# Editing a minibinder against MraZ

The target is the transcriptional regulator MraZ from Chloroflexota: MWGIVGGNAAMLGGQYECRLDQKGRIAVPAKLRKEFDAGLVLTRGVDKCLVLYSPTEWQKVAEKHSYSPFSPSKERMLNRLMFANSYELGLDGQGRIQIPPPLREHAQITDAVVIIGQNTYAEVWSKEQWDNQKLLIDEQAWQLAEGIEKR

The starting design is a 73-residue minibinder: SSPSVDFMVAMLEEDALESMRKVVKKHGLSKAQSINTLKNVIEFIKEEQPPDDPDAKEAIQNLEEFIEELENQ

In silico complex, binder last:
Amino acid sequence: MWGIVGGNAAMLGGQYECRLDQKGRIAVPAKLRKEFDAGLVLTRGVDKCLVLYSPTEWQKVAEKHSYSPFSPSKERMLNRLMFANSYELGLDGQGRIQIPPPLREHAQITDAVVIIGQNTYAEVWSKEQWDNQKLLIDEQAWQLAEGIEKR
Amino acid sequence: SSPSVDFMVAMLEEDALESMRKVVKKHGLSKAQSINTLKNVIEFIKEEQPPDDPDAKEAIQNLEEFIEELENQ
Repeated sequence: MWGIVGGNAAMLGGQYECRLDQKGRIAVPAKLRKEFDAGLVLTRGVDKCLVLYSPTEWQKVAEKHSYSPFSPSKERMLNRLMFANSYELGLDGQGRIQIPPPLREHAQITDAVVIIGQNTYAEVWSKEQWDNQKLLIDEQAWQLAEGIEKR
Repeated sequence: SSPSVDFMVAMLEEDALESMRKVVKKHGLSKAQSINTLKNVIEFIKEEQPPDDPDAKEAIQNLEEFIEELENQ
């Protein structure tokens, strides 16, 4: 039985399947939309996925990298890695976002998409890439259980 | 923050290997999870930075050194 989490509704969970349409759009799941009503940021993930941030969470990411005692060249490189592939987007009237072509290419998104809640952010995967990632997760769980048994 | 972001910060620290070991502990990462994430960070840097950028080279060297450390466990 699903309940509404009061107070701190920034907890994003669940898996949601959808499809990329002919204009390069995906529908953000209704359960996640309230976090994105004021806008969102879509970034390139380090994995072959995209990352979807609320403006509040994106501000936290930006603040971690806005003032640093580190050298300017290393700070500039980190800023480029974090920010150069970020896109500020809004939901359309049907709760959709248009995924920029460079991000579709990075995540290999052509049709079937899975959106994964990750507590404070969401990930956007092609279905094929997500299925591959799930296989890695399942194998790691089996290896952990095997390690416990052999003590 | 995600293990990938934490590795990107750690790879630039003065003691990058110790910083990356702390990332593994912080997130409870398995050896396989760590190596997969580190390889993805390397690919990400190569795609986003010029191949001769000295900071990118240092970061990749640190990531590769940590992968080797993990593989030898």

The site on MraZ includes a helical stretch where Met77, Leu78 and Leu81 offer nonpolar surface alongside Ser73, Lys74 and Arg80. Around it are strand residues Arg44, Tyr53 and Tyr121, and loop residues Val46, Asp47 and Phe70. The binder meets it mainly through helices 1, 3 and 4.

Nothing here is measured: all structures and outcomes are computed predictions. Each candidate is compared with the working design, meaning the best one so far.

## Candidate 1: N36Q

If the binder is edited by N36Q, it is predicted to bind about as strongly. Asn36, on helix 3, only grazes the target's Asp47 and Leu136, and the longer glutamine grazes Gln140 instead. Trading one marginal contact for another seems to matter little, and Asn36 stays.

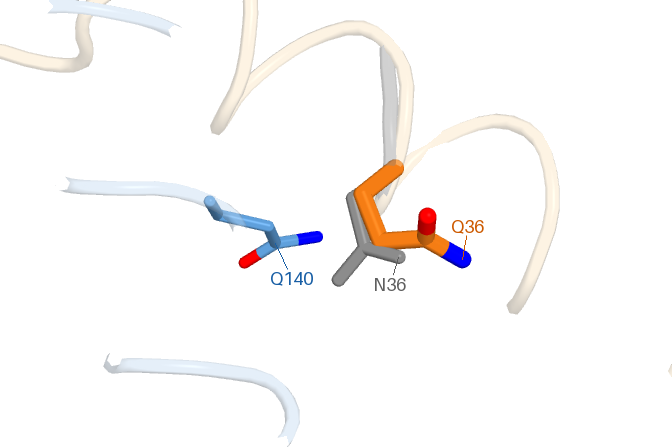
N36Q near the target's Gln140, with the old side chain in gray, the new one in orange and target residues in blue. In every panel, a dashed line is a polar contact in that particular model; a bond that most other predictions lack is treated as absent in the text.

## Candidate 2: D55G

Think of D55G as a predicted downgrade to binding. Asp55, on helix 4, hydrogen-bonds to the target's Ser73 and rests against Lys74 and Met77. Glycine has no side chain to do this, a plausible cause, though the new pose is too uncertain to interpret. The edit is dropped.

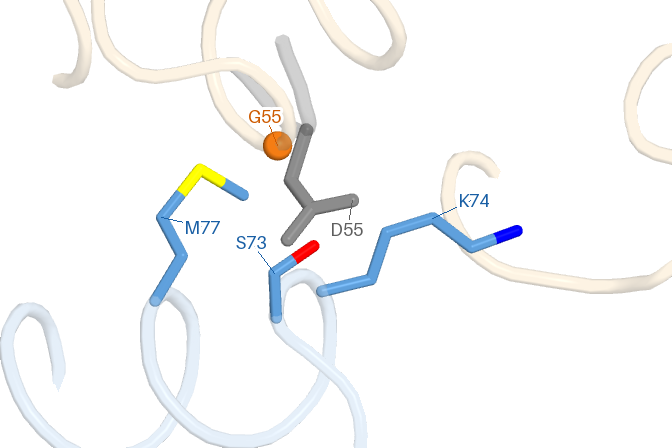
D55G with the target's Ser73, Lys74 and Met77.

## Candidate 3: S30T

The likely effect of S30T is that binding gets neither stronger nor weaker. Neither serine nor threonine makes lasting target contact from this loop position. The binder's Ala32 picks up the target's Gln140 without apparent benefit, so Ser30 stays.

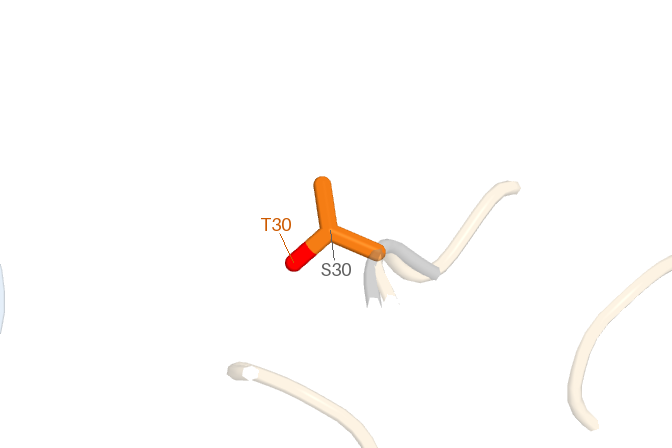
S30T, with no target residue close enough to draw.

## Candidate 4: D55W

Carrying D55W, the binder is expected to attach less firmly. Tryptophan puts a large ring where a small carboxylate met the target's Ser73 and Lys74. No reliable pose emerges, so poor fit and lost polar pairing are only possible explanations. The working design keeps Asp55.

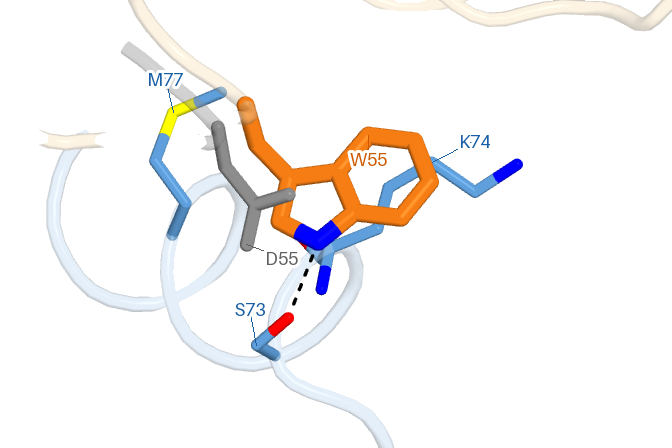
D55W with the target's Ser73, Lys74 and Met77.

## Candidate 5: D55M

With D55M, the binder is predicted to bind less strongly. Methionine is flexible and might suit the target's Met77, but this pose is also uncertain. Since tiny, bulky and flexible replacements all lose, I infer that aspartate's hydrogen bond or charge matters more than size alone. Asp55 stays.

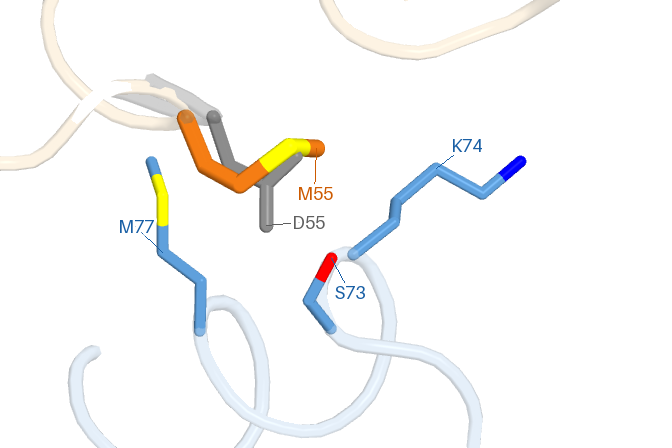
D55M with the target's Ser73, Lys74 and Met77.

## Candidate 6: Q49I

Think of Q49I as a large upgrade to predicted binding. Gln49, in the loop after helix 3, touches the target's Met77 and hydrogen-bonds to Arg80. Isoleucine gives up that bond but nestles against Met77, Arg80 and Leu81, while the binder's Val9 gains the target's Phe70. Covering this greasy patch is probably worth more than a hydrogen bond that competes with water. Q49I joins the working design.

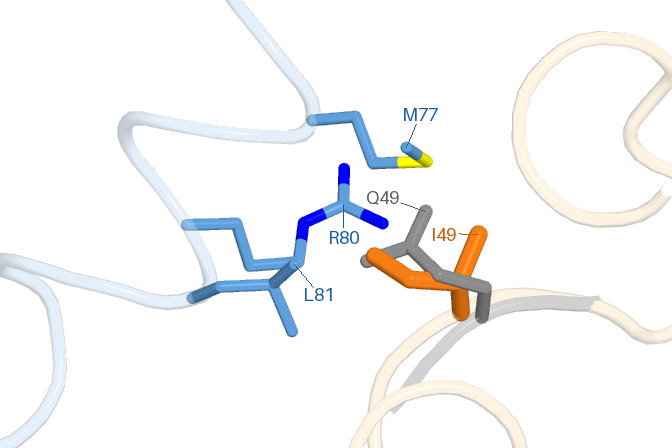
Q49I with the target's Met77, Arg80 and Leu81.

## Candidate 7: L12R

The likely effect of L12R is that binding gets much weaker. Leu12, on helix 1, sits among the target's Phe70, Lys74, Met77 and Leu78. Arginine finds a hydrogen bond to Tyr67 but loses Phe70 and Met77, and the binder's Val9 and Glu13 also let go of Phe70. A positive charge appears ill-suited to this largely nonpolar spot beside a lysine. Leu12 stays.

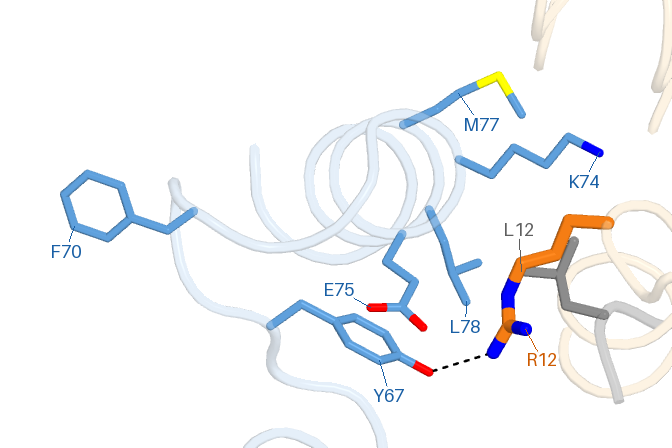
L12R with the target's Tyr67, Phe70, Lys74, Glu75, Met77 and Leu78.

## Candidate 8: S2P

Carrying S2P, the binder is expected to attach more firmly. Ser2, just ahead of helix 1, only brushes the target's Tyr121, whereas proline lies against both Tyr53 and Tyr121. Proline's ring pairs well with aromatic side chains and may also steady the start of the helix. S2P is carried forward alongside Q49I.

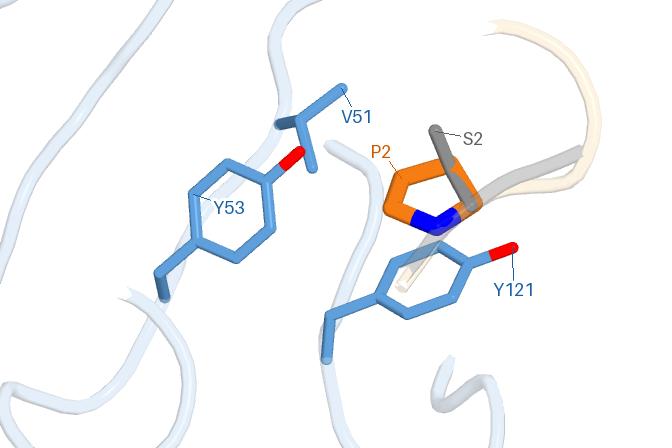
S2P with the target's Val51, Tyr53 and Tyr121.

## Candidate 9: A59F

If the binder is edited by A59F, it is predicted to bind far less strongly. Ala59, on helix 4, hardly reaches the target's Met77. Phenylalanine contacts Lys74 and Met77, and the binder's Met8 gains Leu78. However, binder residues Val9 and Leu12 lose Phe70, and Leu12 also loses Met77. The ring seems to crowd helix 1 out of position, so Ala59 stays.

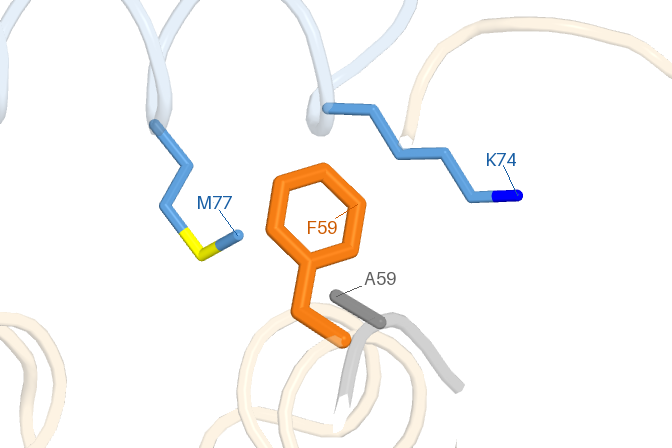
A59F with the target's Lys74 and Met77.

## Candidate 10: E65D

Think of E65D as a neutral edit for predicted binding. It shortens a helix 4 side chain while keeping its charge, and neither version holds a target contact. Glu65 stays.

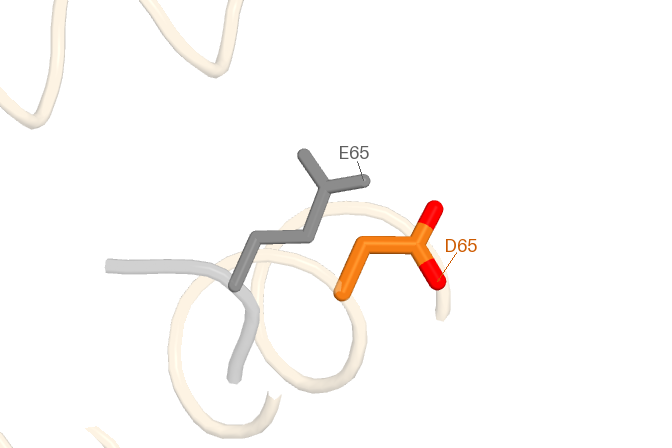
E65D, with no target residue close enough to draw.

## Candidate 11: N36Q

The likely effect of N36Q, now on top of S2P+Q49I, is that binding stays about the same. Faint contacts with the target's Asp47 and Gln133 give way to a faint one with Gln140. The binder's Val9 loses the target's Lys64 at no clear cost. The edit is not kept.

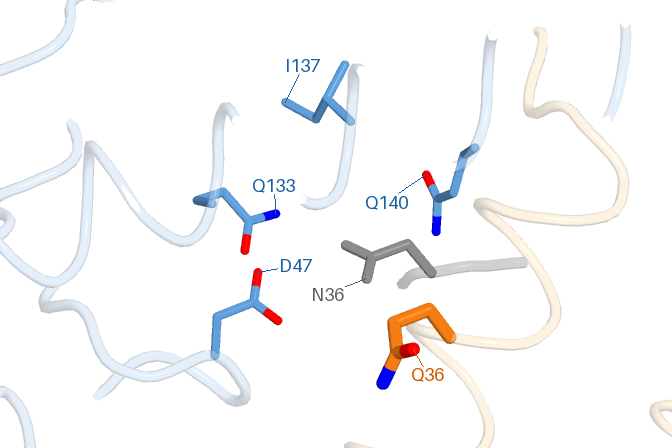
N36Q with the target's Asp47, Gln133, Ile137 and Gln140.

## Candidate 12: E48T

Carrying E48T, the binder is expected to attach with about equal firmness. Glu48, on helix 3, forms a salt bridge with the target's Arg44 and touches Leu81. Threonine loses the bridge but contacts Arg80 and Leu81, and the binder's Val5 gains the target's Met82. These changes may cancel out. Glu48 stays.

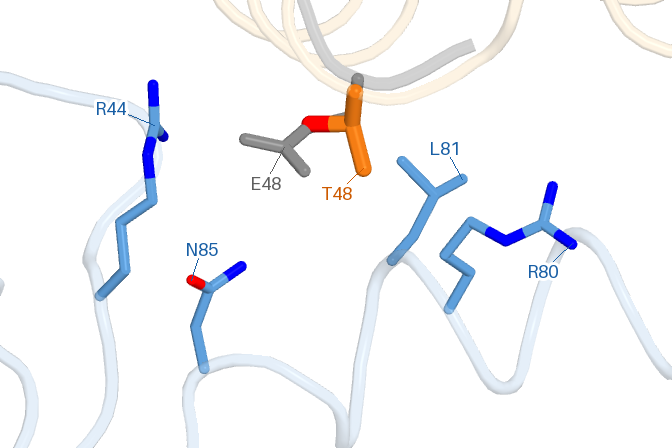
E48T with the target's Arg44, Arg80, Leu81 and Asn85.

## Candidate 13: L12F

With L12F, the binder is predicted to bind about as strongly. Phenylalanine keeps leucine's partners on the target: Phe70, Lys74, Met77 and Leu78. Nearby, the binder's Asp55 trades contact with Met77 for a salt bridge to Lys74, while its Ile45 and Ala56 gain Met77. Taken with L12R, this suggests that nonpolar character matters more here than exact shape. Leu12 stays.

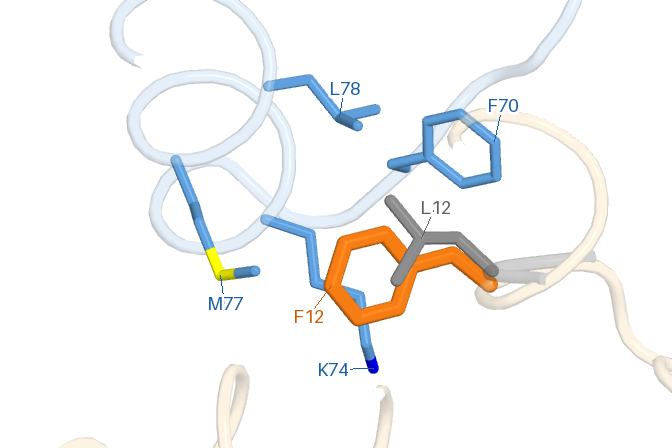
L12F with the target's Phe70, Lys74, Met77 and Leu78.

## Candidate 14: V41L

Think of V41L as a predicted upgrade to binding. Both residues meet the target's Val46 from helix 3, so the differences lie elsewhere. The binder's Asn36 settles against the target's Leu136 and its Thr37 hydrogen-bonds to Asp47, although Asp55 loses Met77. Leucine's longer reach and stronger helix preference may seat helix 3 better. V41L joins the working design.

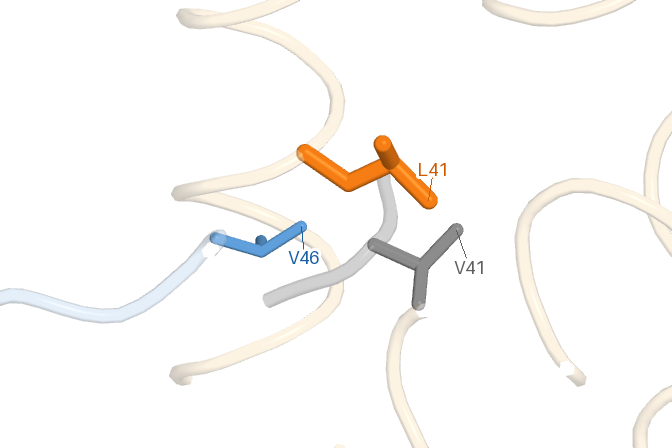
V41L with the target's Val46.

## Candidate 15: N36G

The likely effect of N36G is that binding is essentially unchanged. Glycine gives up Asn36's contact with the target's Leu136 and only skims Asp47. That contact is therefore probably not the source of the V41L gain. Asn36 stays.

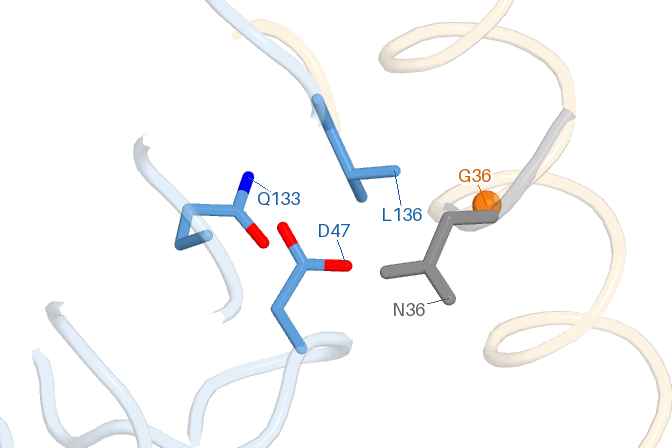
N36G with the target's Asp47, Gln133 and Leu136.

## Candidate 16: S1D

Carrying S1D, the binder is expected to attach about as firmly. The terminal Ser1 lightly brushes the target's Glu57, Lys64 and Tyr121. Aspartate forms a salt bridge with Lys64, while the binder's Asp55 loses some contact with Ser73. A salt bridge at a chain end may be too mobile to add much. Ser1 stays.

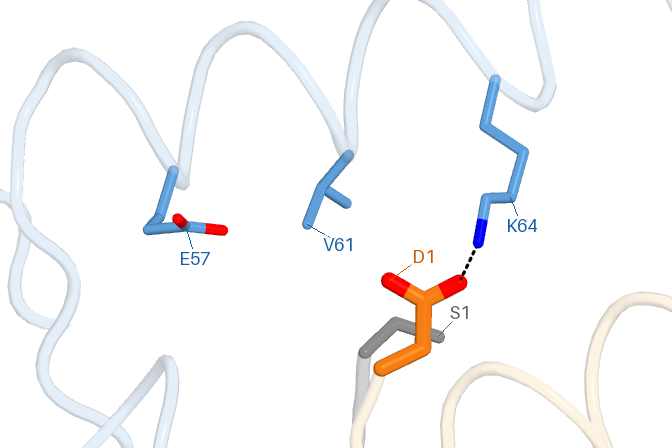
S1D with the target's Glu57, Val61 and Lys64.

## The final design and what MraZ wants

The best design overall carries S2P+V41L+Q49I. It is predicted to bind far better than the starting design, and its modelled interface is confident.

Its sequence is: SPPSVDFMVAMLEEDALESMRKVVKKHGLSKAQSINTLKNLIEFIKEEIPPDDPDAKEAIQNLEEFIEELENQ

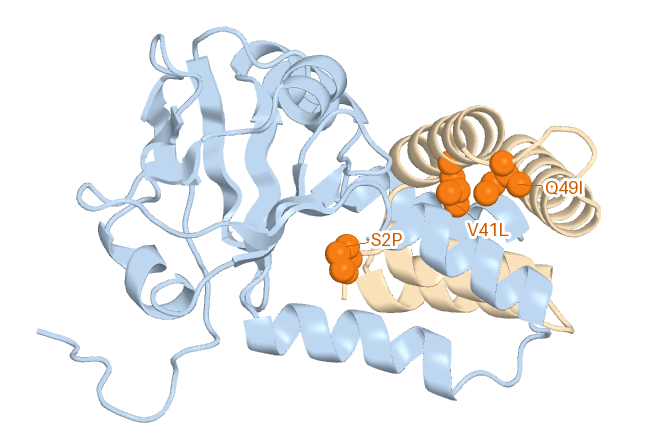
The final complex, with the target in pale blue, the binder in pale orange and side chains that differ from the start as orange spheres.

The predictions favor nonpolar side chains at four binder positions: isoleucine at 49 against the target's Met77, Arg80 and Leu81, leucine at 41 against Val46, proline at 2 against Tyr53 and Tyr121, and leucine or phenylalanine at 12 beside Phe70. The binder's Val9, Phe44 and Ile45 add to this surface in the model, though none is tested directly.

They also favor keeping aspartate at binder position 55, by the target's Ser73 and Lys74, and the small alanine at 59. Binder positions 1, 30, 36, 48 and 65 tolerate the edits tried without benefiting from them.

What the predictions disfavor is arginine at 12, a bulky ring at 59, and glycine, tryptophan or methionine at 55. Both large predicted losses come with helix 1 losing its hold on the target's Phe70, so judge any new contact by what it displaces.